Side-chain requirements of a nanobody interface with the toxin HigB-1

The surface that this nanobody covers lies near the amino terminus of HigB-1, a plasmid maintenance system killer protein from Neisseria zoodegmatis. It combines the opening loop of the chain with helical segments that present hydrophobic and charged side chains close together. All structures here are generated by modelling, and all effects on binding are predicted by scoring them rather than measured.

Target sequence: MIKSFKHKGLAIFFETGNKAGIQANHAEKLKLQLSALNRATSPRDVNAPGWQLHQLSGNLKDHWSIKVNGNWRITFRFNGNDVEVVDYQDYH

Starting nanobody: EVQLVESGGGLVQAGGSLRLFCAASGFTVSEYSMAWLRQAPGKRREWVALITKYGNIYYADSVKDRFTISRDNAKNTVSLQMNSLKPEDTAIYFCARTSLFRPPLWGQGTQVTVSS

The predicted pose of the binder on its target:
Amino acid sequence: MIKSFKHKGLAIFFETGNKAGIQANHAEKLKLQLSALNRATSPRDVNAPGWQLHQLSGNLKDHWSIKVNGNWRITFRFNGNDVEVVDYQDYH
Amino acid sequence: EVQLVESGGGLVQAGGSLRLFCAASGFTVSEYSMAWLRQAPGKRREWVALITKYGNIYYADSVKDRFTISRDNAKNTVSLQMNSLKPEDTAIYFCARTSLFRPPLWGQGTQVTVSS
Repeated sequence: MIKSFKHKGLAIFFETGNKAGIQANHAEKLKLQLSALNRATSPRDVNAPGWQLHQLSGNLKDHWSIKVNGNWRITFRFNGNDVEVVDYQDYH
Repeated sequence: EVQLVESGGGLVQAGGSLRLFCAASGFTVSEYSMAWLRQAPGKRREWVALITKYGNIYYADSVKDRFTISRDNAKNTVSLQMNSLKPEDTAIYFCARTSLFRPPLWGQGTQVTVSS
């Protein structure tokens, strides 16, 4: 289950459906990805085709990344069966 | 069966304070994300404050550091402490049980009017 967000706009979208803090054309994909993250118990549960799941390195070694669209990615950390510090960024 | 009832609105001078209350029935507030939204005359409804079921709290930039959302699980209520009120805060304030995946549940709203 998703317990926390780093990105405020994505948190508001997940909790309310309000799109003001996200790229509006990502809303349907983000809804699918957030639904999967909310059900996930491990990183492999979000290893869908085209999501390009990979683990981050260095200070973010416990964090994972999946692709939204273009250069935009969601990053997150597992704490047991829960997902934390979900972030949403343009990785230019 | 499920219901939200807002109270505590009224007329207040600029710089003053009000505390709004949201009483829930038919469900437990701590199991859901709960929000305060507001709608000024002629404006779209905007979110103001959010408390998640995990206790994470978010504020709109326009009210940050002036408003405080809290939850009383024993009374099954959510409240909004509003300090340093401005005329721009004049609106109908709504309590909501919110979700990305389900239609929201709304209260009927409570009027807050801030005079200069």

Residues are numbered sequentially along each chain, without an antibody numbering scheme. In the starting model, all three of the binder's complementarity-determining regions (CDRs) converge on target Glu15. CDR2 also reaches target Lys3 and, with nearby framework residues, covers Lys8, Ala11 and Ile12. CDR3 rests against target Phe13, Phe14, Lys31 and Ser35. Each variant is made from, and compared with, the best design so far, called the template.

The edit p.Thr28Pro, in CDR1, leaves the design level with the template by the score. Neither threonine nor proline holds a lasting contact with the target. Proline restricts the backbone, but the loop appears to accept this without benefit, and the starting design remains the template.

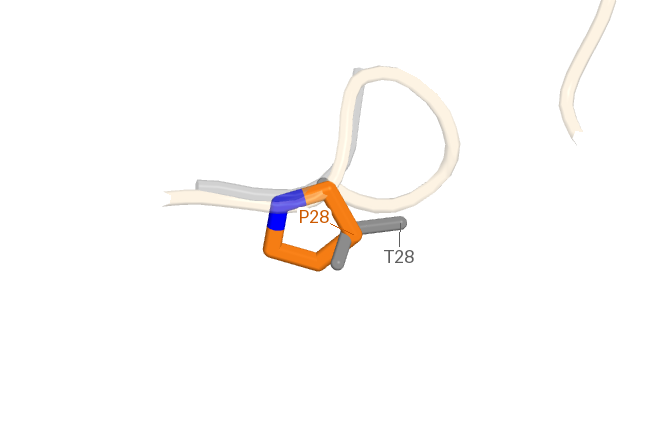
Close-up of p.Thr28Pro, with the old side chain gray and the new one orange; target residues, blue in close-ups, are too distant to appear here. Here and below, any dashes link polar atoms that lie close in one sampled model; only those that persist from model to model count as bonds in the text.

Also in CDR1, p.Tyr32His gives a variant that is superior by the score. A smaller, more polar ring replaces the phenol, yet neither residue engages the target consistently, so the contacts do not explain the gain. An indirect effect is possible, since the neighbouring binder Ser33 hydrogen-bonds to target Glu15. His32 is carried forward.

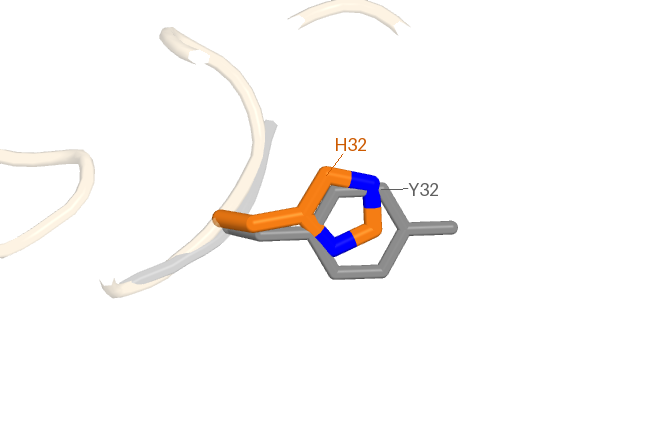
Close-up of p.Tyr32His, with no target residue near enough to be drawn.

With p.Lys53Val in CDR2, the score is essentially unchanged. The lysine only grazes target Met1, and the shorter, uncharged valine finds no regular partner. This marginal contact seems to contribute little, and the template keeps Lys53.

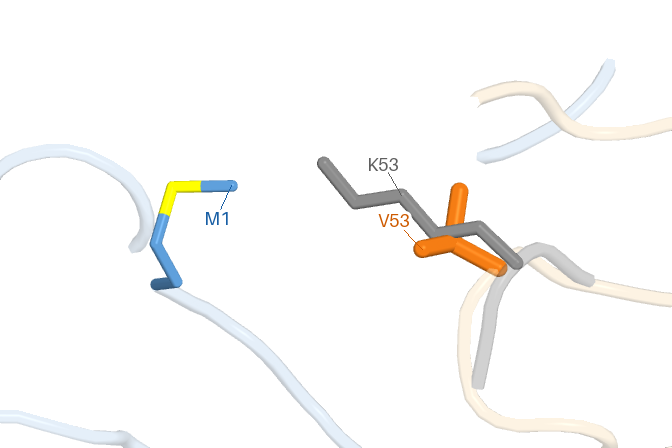
Close-up of p.Lys53Val beside target Met1.

The CDR2 variant p.Tyr58Met is inferior by the score. Tyrosine lies against target Ala11 and Ile12, whereas methionine retains only Ile12, and the binder shifts on the surface. Framework Trp47 leaves target Lys8 and picks up Asn18, while binder Ser33 trades its hydrogen bond with the Glu15 side chain for one with that residue's backbone. A broad, rigid ring probably seats the binder on this helix in a way that a flexible chain cannot, even a hydrophobic one.

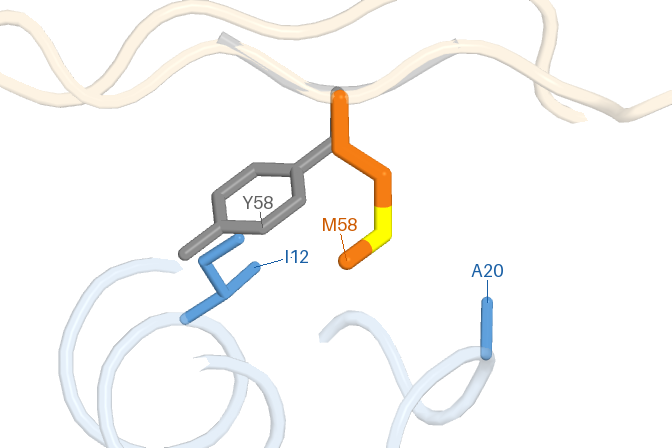
Close-up of p.Tyr58Met with target Ile12 and Ala20, the old binder laid onto the new pose.

Editing CDR2 and CDR3 together, p.Tyr54Ser/p.Ser99Thr proves far inferior by the score. In the template, Tyr54 rests on target Lys3, and the backbone of Ser99 hydrogen-bonds to that of target Glu15. The variant cannot be placed reliably, so its contacts are unknown. Removing the ring may cost packing, and the branched threonine may disturb the close approach of the backbones, but these effects cannot be separated.

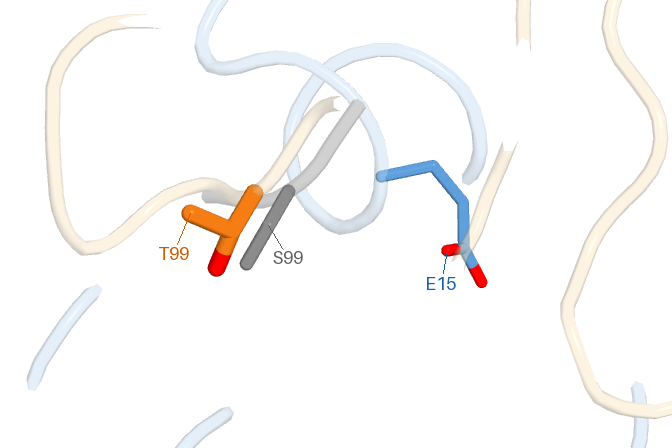
Close-up of p.Ser99Thr with target Glu15.

By the score, p.Ser33Ala/p.Tyr54Phe, spanning CDR1 and CDR2, is superior to the template. Each edit removes a hydroxyl group. Ala33 gives up the hydrogen bond to target Glu15 but still lies against it, while Phe54 keeps target Lys3 and adds Met1. Binder Tyr58 also gains contact with target Lys8. A nonpolar ring suits methionine and the hydrocarbon stem of lysine, which may outweigh the lost bond, although neither edit can be credited alone. Both enter the template.

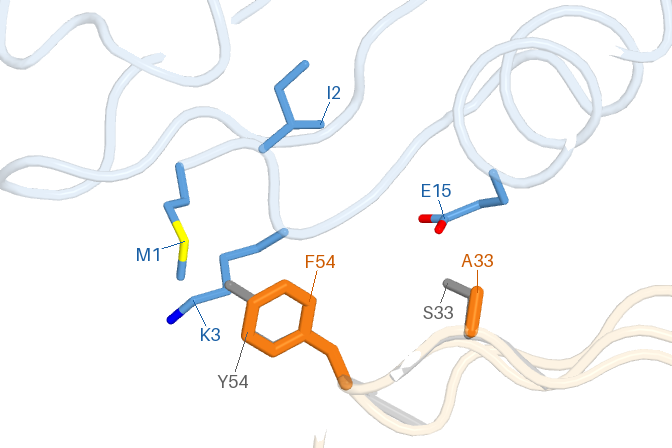
Close-up of p.Ser33Ala/p.Tyr54Phe with target Met1, Ile2, Lys3 and Glu15.

The CDR2 pair p.Phe54Tyr/p.Tyr58Arg is markedly inferior by the score. The binder moves, and residue 54 leaves target Met1 and Lys3 for Glu15. Where Tyr58 covers target Lys8, Ala11 and Ile12, arginine merely brushes Gly9, Ile12, Ala20 and Gly21. Binder Trp47 also loses Lys8 and Ile12. A flexible, positively charged side chain is plausibly a poor match for a hydrophobic patch bordered by lysine, though the restored hydroxyl at 54 may share the blame.

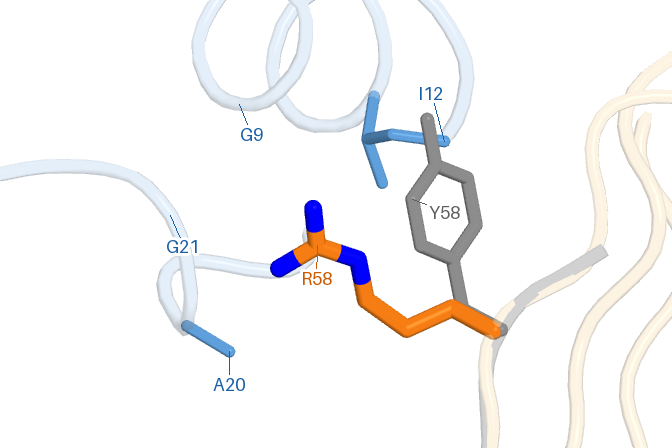
Close-up of p.Tyr58Arg with target Gly9, Ile12, Ala20 and Gly21, the old binder superposed on the new pose.

In CDR3, p.Ser99Asp/p.Phe101Ile yields a design inferior by the score. Asp99 preserves the backbone hydrogen bond to target Glu15, but Ile101 sustains none of the packing that phenylalanine makes with target Phe14, Lys31 and Ser35. Binder Tyr58 also loses Lys8. Isoleucine may be too short to span the patch, and aspartate brings a negative charge near a glutamate, so either edit could contribute.

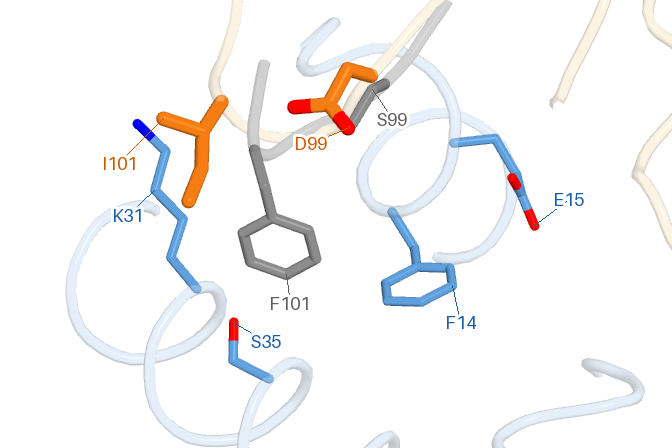
Close-up of p.Ser99Asp/p.Phe101Ile with target Phe14, Glu15, Lys31 and Ser35.

The variant p.Leu50Phe/p.Phe54Trp enlarges two CDR2 side chains and is far inferior by the score. Leu50 in the template touches target Ile12, Glu15 and Thr16, while Phe50 touches Ala11, Ile12 and Glu15. Trp54 stays on target Met1 and Lys3 and adds a hydrogen bond to the backbone of Ile2. Binder Tyr58, however, loses Lys8 and Ile12, which suggests that the new ring at 50 competes for its place on the helix. Whatever the cause, the added hydrogen bond does not compensate.

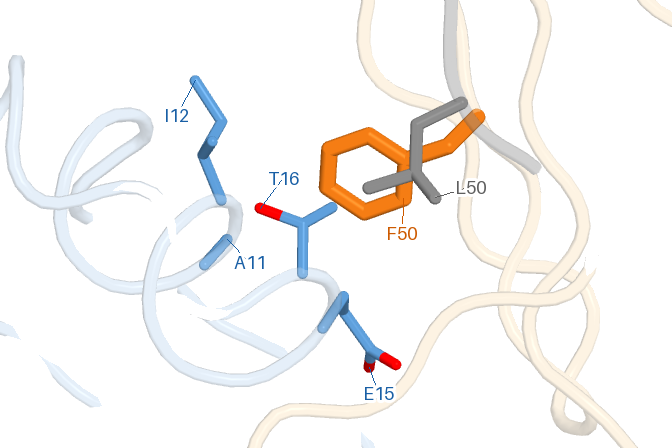
Close-up of p.Leu50Phe with target Ala11, Ile12, Glu15 and Thr16.

Applied to the present template, p.Thr28Pro is again neither superior nor inferior by the score. Residue 28 remains away from the interface, and the edit is not retained. Binder Tyr58 loses target Lys8 here without evident penalty, so that particular contact appears dispensable.

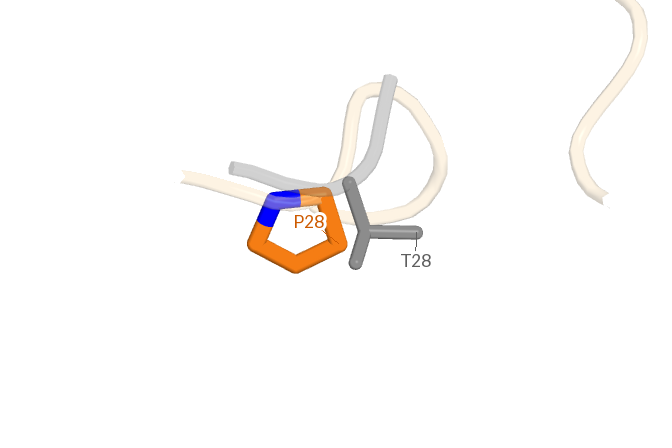
Close-up of p.Thr28Pro, with no target residue within drawing range.

The CDR2 combination p.Phe54Tyr/p.Tyr58Asn is inferior by a wide margin of score. The small, polar asparagine keeps target Ile12 but not Lys8 or Ala11, and Tyr54 again moves from Met1 and Lys3 to Glu15. Binder Trp47 exchanges target Lys8 and Ile12 for Asn18. Its drift toward Asn18 accompanies methionine, arginine and asparagine at 58 alike, supporting the inference that the tyrosine holds this side of the binder in register.

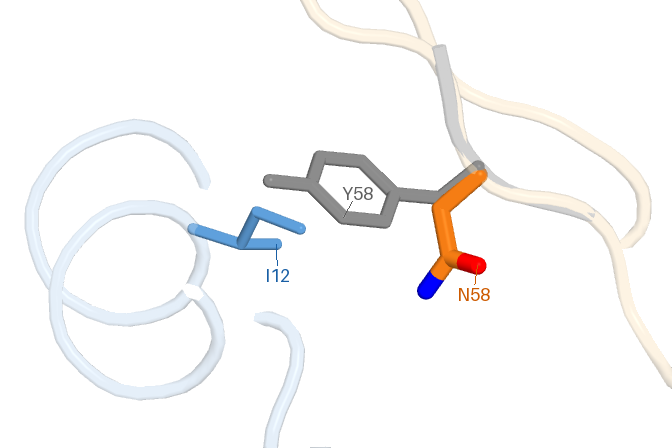
Close-up of p.Tyr58Asn with target Ile12, the old binder overlaid on the new pose.

For p.Tyr58Arg/p.Leu100Phe, in CDR2 and CDR3, the result is greatly inferior by the score. The template sets Tyr58 against target Lys8, Ala11 and Ile12, and Leu100 against Phe13, Phe14 and Lys31. Modelling finds no trustworthy arrangement for the variant, leaving no new contacts to interpret. Altering both hydrophobic footholds at once may deprive the binder of a well-defined seat.

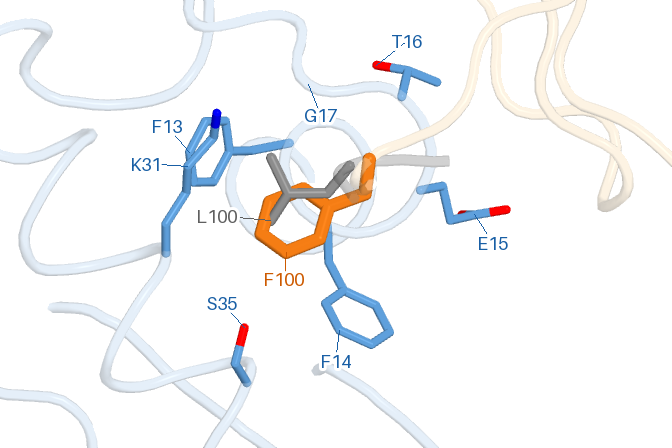
Close-up of p.Leu100Phe among target residues including Phe13, Phe14, Glu15 and Lys31.

Within CDR3, p.Ser99Ala/p.Leu100Phe is inferior by the score. Ala99 maintains the backbone bond to target Glu15, and Phe100 meets the same Phe13, Phe14 and Lys31 as leucine does. The losses lie nearby, where binder Phe101 parts from target Phe14 and binder Leu50 from Thr16. The bulkier residue at 100 may crowd its neighbour, although the missing serine hydroxyl could also matter to the loop.

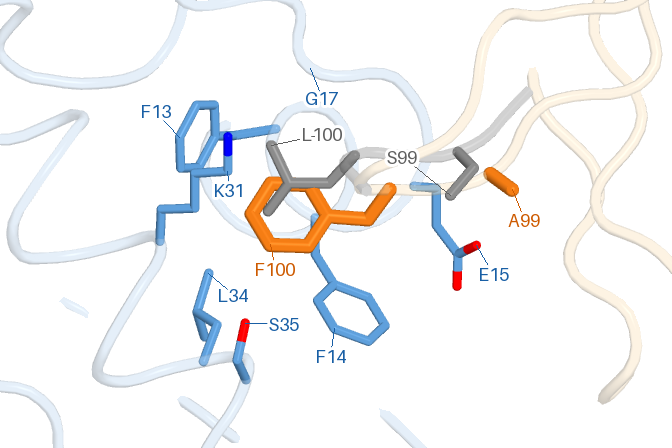
Close-up of p.Ser99Ala/p.Leu100Phe with target residues including Phe13, Phe14, Glu15 and Lys31.

The score places the CDR2 variant p.Lys53Asn/p.Phe54Tyr as inferior to the template. Asn53 loses the lysine's glancing contact with target Met1, Tyr54 stays on Met1 and Lys3, and binder Tyr58 loses Lys8. These small changes do not clearly explain the decline. Since valine at 53 is neutral in an earlier template, a preference for phenylalanine at 54 is a reasonable reading, but asparagine may carry its own cost.

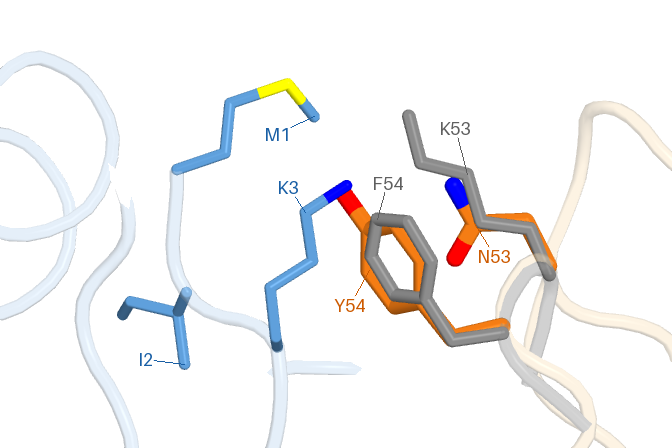
Close-up of p.Lys53Asn/p.Phe54Tyr with target Met1, Ile2 and Lys3.

In CDR1, p.Thr28Pro/p.Ala33Thr makes the design superior by the score. Pro28 still has no stable partner, whereas Thr33 hydrogen-bonds to target Glu15, which alanine only leans against. A backbone hydrogen bond also forms between binder Leu100 and target Phe14, while binder Leu50 loses Thr16 and Tyr58 loses Lys8. Because the proline alone is neutral on this same template, the gain most likely comes from threonine. It restores a hydroxyl for the carboxylate, and its branching may help to orient that group. Both edits are carried forward.

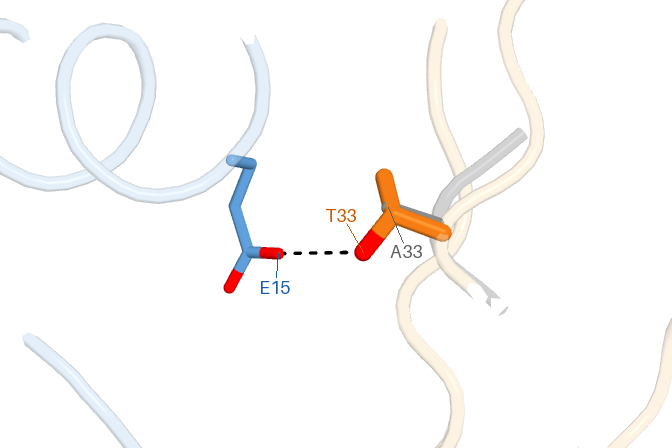
Close-up of p.Ala33Thr with target Glu15.

The variant p.Lys53Val/p.Ser99His, in CDR2 and CDR3, is far inferior by the score. Lys53 rests on target Met1 in this template, and valine gives up that contact. His99 only skims target Glu15, Thr16 and Gly17, without serine's backbone bond to Glu15. Binder Leu100 also loses its backbone bond to Phe14, and Phe101 its packing there. Given the earlier neutrality of valine, the likelier cause is a histidine ring too large to let CDR3 lie close.

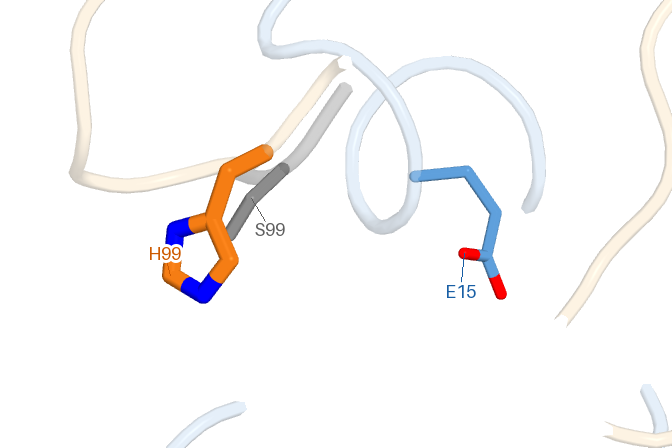
Close-up of p.Ser99His with target Glu15.

The best design overall carries p.Thr28Pro/p.Tyr32His/p.Ser33Thr/p.Tyr54Phe relative to the start. It is far superior to the starting nanobody by the score, and its interface is predicted with confidence.

Final nanobody: EVQLVESGGGLVQAGGSLRLFCAASGFPVSEHTMAWLRQAPGKRREWVALITKFGNIYYADSVKDRFTISRDNAKNTVSLQMNSLKPEDTAIYFCARTSLFRPPLWGQGTQVTVSS

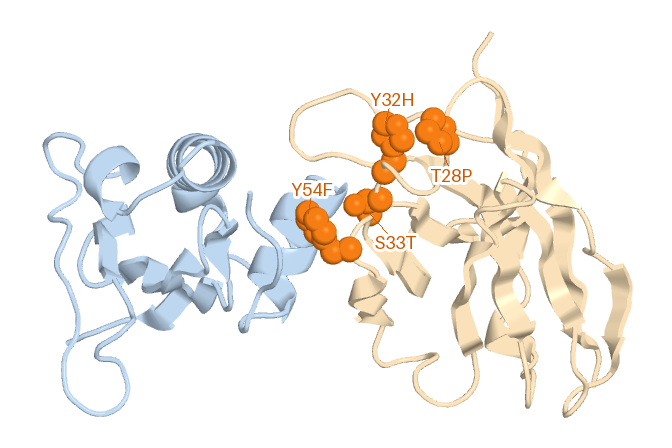
The whole final complex, with the target pale blue, the binder pale orange and the side chains that differ from the start as orange spheres.

The predictions favor a binder that closes around target Glu15, with threonine at 33 donating a hydrogen bond, Leu50 and Thr52 packed alongside, and Thr98 and Ser99 bonded to the target backbone. Serine is preferred at 99, although every replacement there comes with another edit. Next to it, Leu100 and Phe101 provide an aliphatic and an aromatic side chain for the patch around target Phe14 and Lys31. Histidine is favored over tyrosine at 32, for reasons the contacts do not reveal.

On the rest of the surface, the models favor Tyr58 over target Ala11 and Ile12, and a nonpolar phenylalanine at 54 over Met1 and Lys3. Several unedited binder residues support them: Trp47 covers target Lys8 and Ile12, Asn56 bonds to the Lys3 backbone, and Lys8 is held by the Tyr59 backbone and a salt bridge from Asp61. The predictions argue against flexible or small polar replacements at 58 and, on the evidence of paired edits, against added bulk at 50, 99 or 100 and loss of the ring at 54 or 101.